Designing a minibinder against a Polaribacter sulfur relay protein

A tryptophan set in a helix, with aliphatic and acidic residues nearby, is the landmark of this site. The target is a TusE/DsrC/DsvC family sulfur relay protein from Polaribacter, or possibly one domain of it. All structures and outcomes described here come from computational modelling and have not been checked by experiment.

Target sequence: MIKIINQTKIHVNEEGYLTDFEEWNVRIGEYIAREHDIILTLSHWDIISWIQEQFKAKKSLSLRGIRRSGITSIKELYNLFPGGPLKISAKIAGVPKPTNCI

Starting binder sequence: GEEEEGFRLERKRAAIRVIGGRARIFFFFYEDGDLVAVGWVVVPKKLIPKAIELAKKYEAEKVNLSEKEIRELAKEIAEEIKKLLESQ

Co-folded model of the target and the binder:
């Protein structure tokens, strides 16, 4: 389906995840974050950048991977992305929904 | 409290985050006061001073760049860091 953000058409699935990562930009990330009542900070960008790097390296996203990376603690991840830390952070980062969602 | 540090960084054009034994150097790009792009480079801790030096060159050469040009600049900085690693 098509979603319009800042007069730009982007393609998302029924759950609101981007289907074409090349359409992602910071304004899209901020828009999605605001839909979840999140204002992006440096701590959020630590995680968003790491998620995008994992995606570009064709690596899956998981809580275990986040814990091993040291990028954040699991407690902090929940504080930064309440309501579904992997799902919400992946959506904001413009990458596909993680297979082991919480 | 909705005032988060990240969006208050529009006057800072670079930020360094040391996480998991690696450093992320973020570059924030603004157009008419709006954040329009974020670029970053990941380097070993020992190269942080060299990466800051390159980021300062970027700030001294300030230009209004498109989002694509910003992404290319981040790639150029990363490539320069790699060349410095290989020359040692």

The landmark is target W45, in a mostly helical surface that also includes V26, L42, D46, S49 and E53, with I71 on a loop. The 88-residue binder meets this surface with its beta strands. Each mutant carries one substitution and is compared with the parent sequence, meaning the best design up to that point. The starting binder is the first parent.

Is the I19D mutant predicted to bind the target more strongly?

Prediction: No, it appears to bind far more weakly. Binder I19, on strand 2, rests against target D46 and I71, and with aspartate there the model finds no reliable placement for the binder. The substitution removes a hydrophobic partner for I71 and brings a negative charge toward D46, either of which could be costly. I19 stays.

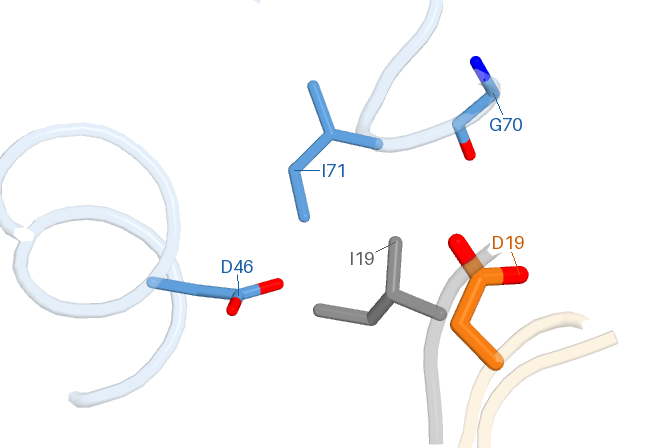
I19D beside target D46, G70 and I71, with the old side chain gray, the new one orange and target residues blue. These views use one predicted model apiece and draw its polar contacts as dashes; some don't hold up in repeat predictions, and the text doesn't count them.

Should W40Q be considered a gain-of-binding mutant?

Prediction: No, it loses binding by a wide margin. On binder strand 4, W40 lies against target S49 and Q52 and hydrogen-bonds to E53. The mutant has no dependable docked structure. Glutamine can also donate a hydrogen bond, so the broad, rigid indole ring is probably what is missed. W40 is retained.

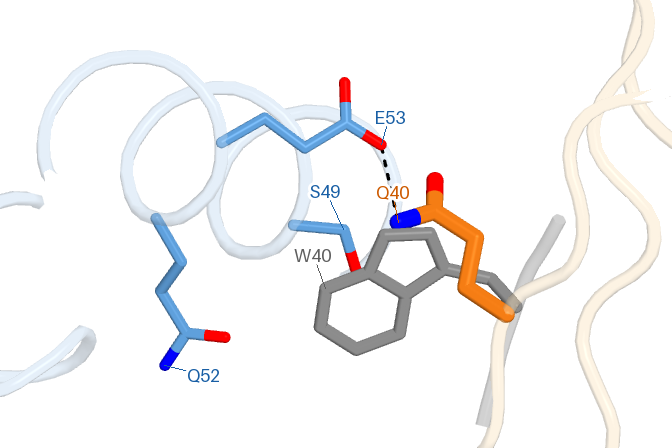
W40Q with target S49, Q52 and E53.

Is modelled binding to the target diminished in the L35F mutant?

Prediction: Yes, it is diminished. Binder L35, also on strand 4, touches target V26, whereas the phenylalanine version cannot be positioned with confidence. Both side chains are hydrophobic, which suggests a problem of shape: a larger, flat ring may not fit where branched leucine does. The parent sequence is unchanged.

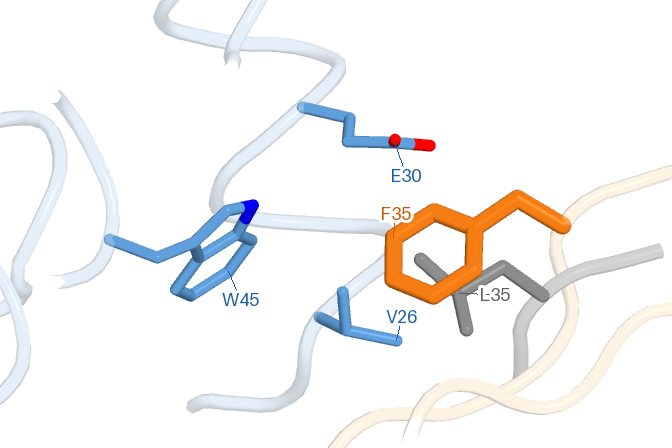
L35F near target V26, E30 and W45.

Is G21D expected to bind the target more strongly?

Prediction: Yes, it appears to bind more strongly. Position 21 lies in a binder loop, and neither glycine nor aspartate keeps a steady hold on the target. Nearby, binder I19 gains a contact with target G70. Replacing a flexible glycine may settle the loop and the adjoining strand, although the contacts do not establish this. G21D enters the parent sequence.

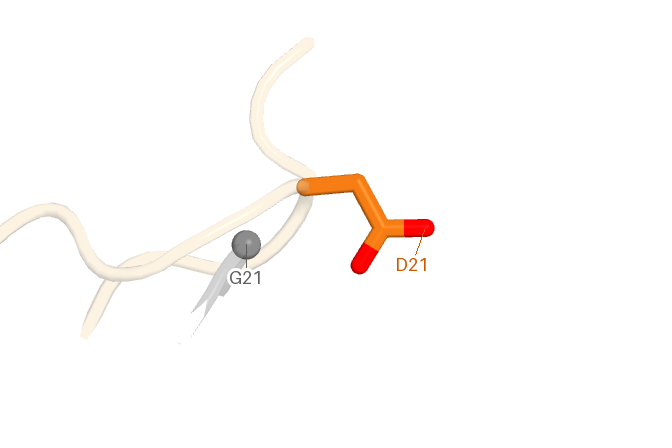
G21D, with no target residue near enough to be drawn.

Should F28Y be considered a gain-of-binding mutant?

Prediction: No, it loses a great deal of binding. In the parent, F28 on binder strand 3 nestles against target L42 and W45. Adding a hydroxyl leaves the arrangement of the complex uncertain. A likely reason is that this nonpolar patch offers the hydroxyl little room and no hydrogen-bond partner to replace water. F28 stays.

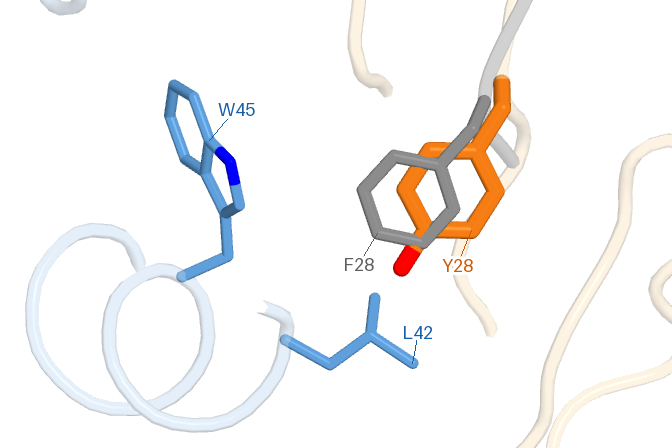
F28Y against target L42 and W45.

Is modelled binding diminished in the R17E mutant?

Prediction: Yes, it is sharply diminished. Binder R17, on strand 2, lies along target L42 and D46 and forms a salt bridge with D46. No trustworthy complex emerges with glutamate. Reversing the charge would turn that attraction into repulsion, a plausible contributor to the loss. The substitution is dropped.

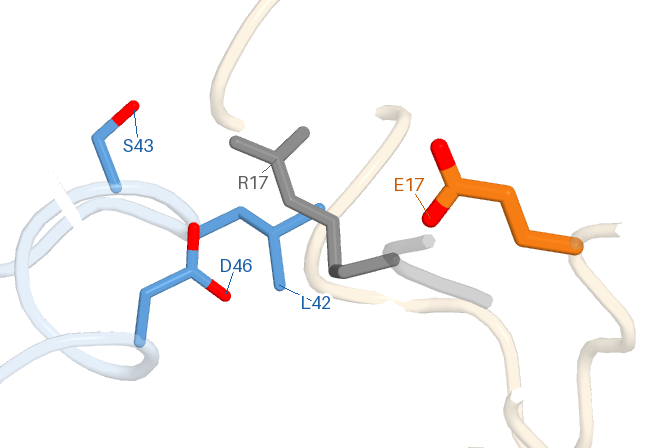
R17E laid onto the parent's pose, with target L42, S43 and D46.

Is R17K predicted to bind the target more strongly?

Prediction: No, it appears to bind much more weakly. Lysine keeps the positive charge, yet the model again fails to settle on a binding mode. Charge alone therefore seems insufficient. Arginine reaches farther, and its flat guanidinium group can donate hydrogen bonds in several directions, which may be needed to engage target D46 while the chain rests on L42. R17 remains.

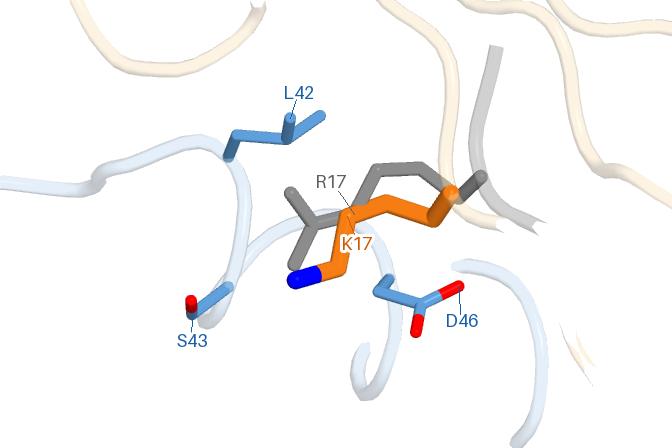
R17K with target L42, S43 and D46.

Should F26Y be considered a gain-of-binding mutant?

Prediction: Yes, it gains binding. Binder F26, on strand 3, contacts target L42, W45 and S49. Tyrosine keeps the packing on L42 and W45, adds packing on D46, and hydrogen-bonds to S49 and to both the side chain and backbone of D46. Binder R17 also recovers a hydrogen bond to target S43 that was present in the starting design.

The same chemical change is unfavorable at position 28. The difference is probably that ring 26 sits at the edge of the nonpolar patch, where a hydroxyl finds polar partners. F26Y joins G21D in the parent sequence.

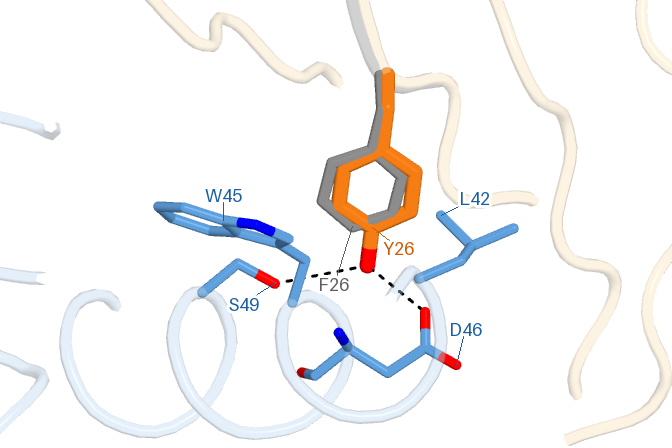
F26Y among target L42, W45, D46 and S49.

Is modelled binding diminished in the R17Y mutant?

Prediction: Yes, it is greatly diminished. Binder R17 now combines packing on target L42 and D46, the S43 hydrogen bond and the D46 salt bridge. With tyrosine, the binder's placement becomes unreliable. A neutral ring cannot form the salt bridge, and together with the glutamate and lysine results this suggests a need for both the charge and the shape of arginine. R17 is kept.

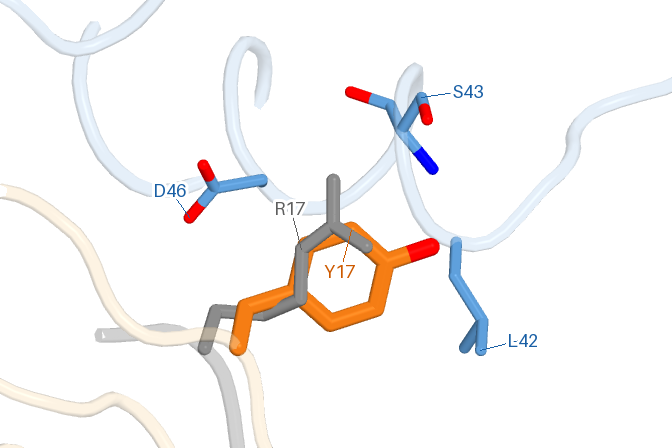
R17Y with target L42, S43 and D46.

Is E80K expected to bind the target more strongly?

Prediction: Yes, it appears to bind more strongly. Position 80 is on binder helix 2 and makes no lasting target contact as either glutamate or lysine, so the contacts do not explain the gain. An effect on the binder's own helix or overall charge is possible. E80K is carried forward with G21D and F26Y.

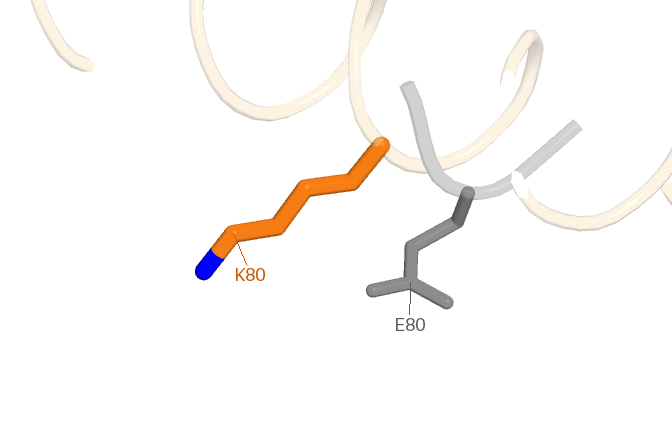
E80K, with the earlier binder laid onto the new pose and no target residue close enough to show.

Should S87N be considered a gain-of-binding mutant?

Prediction: No, the effect on binding is about neutral. The substitution trades one small polar side chain for another near the end of binder helix 2. Neither engages the target consistently, and the parent keeps S87.

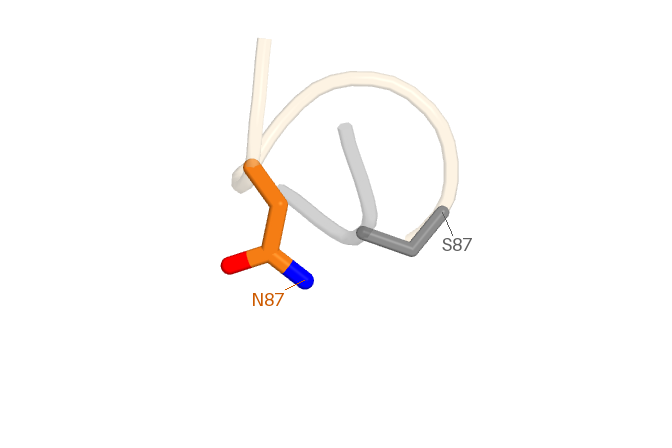
S87N, with no target residue within drawing distance.

Is modelled binding diminished in the E2S mutant?

Prediction: No, it is essentially undiminished. Position 2 is in the binder's N-terminal loop, without a stable target contact before or after. Removing this negative charge brings no clear benefit either, so E2 stays.

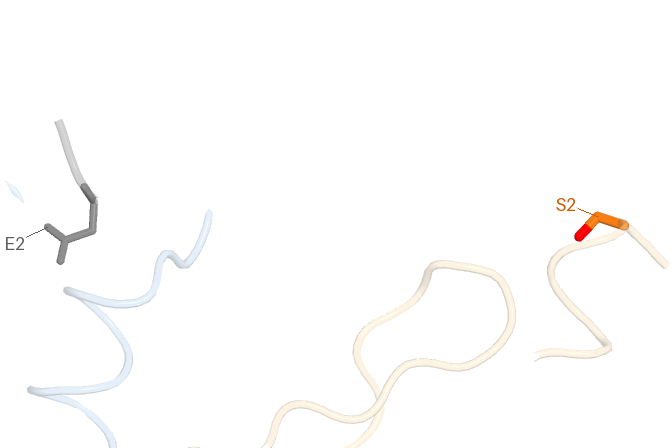
E2S, with the earlier binder laid onto the new pose and no target residue nearby.

Is K56E predicted to bind the target more strongly?

Prediction: No, it appears comparable. Neither lysine nor glutamate at this position on binder helix 1 has a regular partner on the target. Making the binder more negative here changes little, which cautions against reading E80K as a general rule about net charge. K56 is retained.

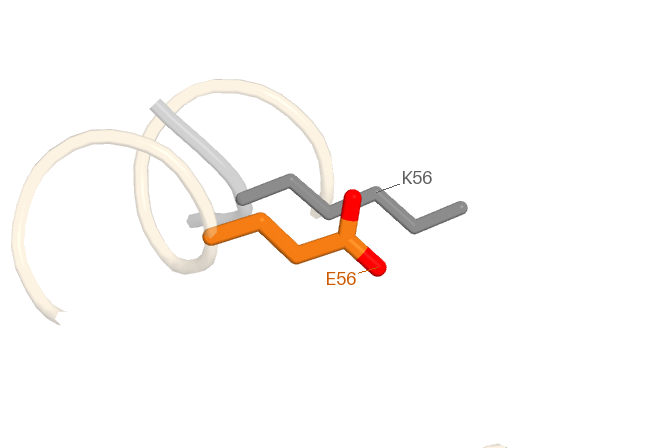
K56E, too far from the target for any of its residues to be drawn.

Should E4Q be considered a gain-of-binding mutant?

Prediction: No, binding is roughly unchanged. Glutamine keeps the size of glutamate but removes its charge. Neither forms a persistent target contact from the binder's N-terminal loop, and the substitution is not adopted.

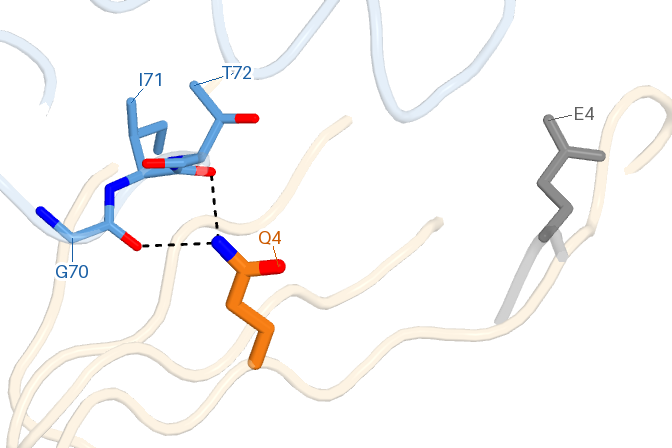
E4Q, with the earlier binder laid onto the new pose, near target G70, I71 and T72.

Is modelled binding diminished in the A15V mutant?

Prediction: No, it is about the same. Alanine and valine on binder strand 2 both touch target L42. Elsewhere, binder R17 loses its hydrogen bond to target S43, and binder I19 loses contact with target G70. The extra bulk may offset those losses, or they may simply matter little. A15 stays.

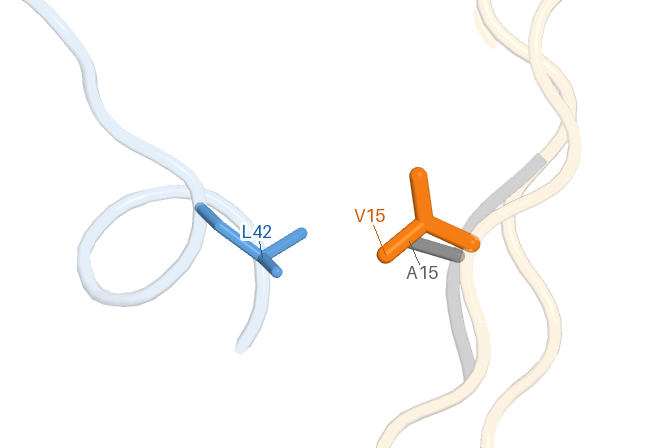
A15V against target L42.

Is R24Q expected to bind the target more strongly?

Prediction: No, it appears to bind far more weakly. Binder R24, on strand 3, forms a salt bridge with target E53, hydrogen-bonds to S49 and leans on I71. The mutant yields no convincing docked arrangement. Glutamine is shorter and neutral, so it cannot make the salt bridge and may not span these partners. R24 is kept.

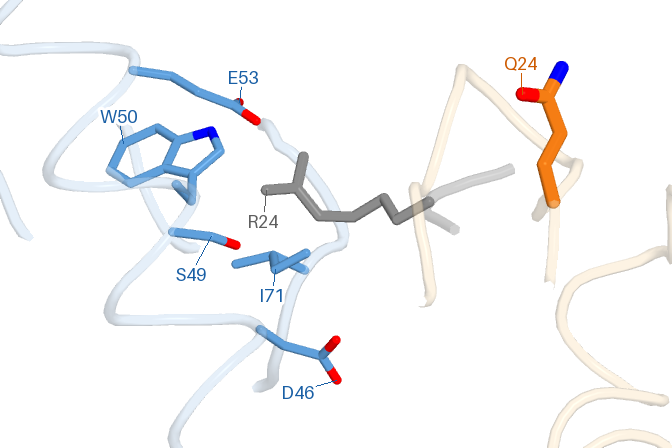
R24Q laid onto the parent's pose, with target D46, S49, W50, E53 and I71.

The best design overall carries G21D/F26Y/E80K. It is predicted to bind far better than the starting binder, and its interface is modelled with confidence.

Final binder sequence: GEEEEGFRLERKRAAIRVIGDRARIYFFFYEDGDLVAVGWVVVPKKLIPKAIELAKKYEAEKVNLSEKEIRELAKEIAEKIKKLLESQ

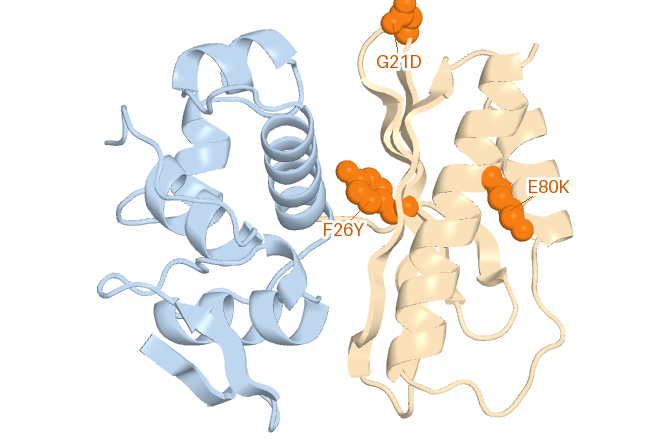
The whole final complex, with the target pale blue, the binder pale orange and side chains that differ from the start as orange spheres.

For this target, the predictions favor well-fitted nonpolar side chains over V26, L42 and W45. The binder supplies phenylalanine at 28 and leucine at 35, supported by V38, and tolerates alanine or valine at 15. Tyrosine is preferred at 26, where the ring covers L42 and W45 while its hydroxyl can reach D46 and S49. Isoleucine at 19 meets the target's G70 and I71 loop, and tryptophan at 40 covers S49 and Q52 while bonding to E53.

The target's acidic D46 and E53 are best served by arginines at binder positions 17 and 24, respectively. Binder D34 and E67 also form salt bridges with target R27, and binder R71 brings a like charge close to it, but these positions are untested. Aspartate at 21 and lysine at 80 are favored without steady contacts of their own.

The predictions argue against acids facing target D46, against replacing either of those arginines (even with lysine at 17), and against a hydroxyl at 28, an aromatic ring at 35 or a smaller polar side chain at 40.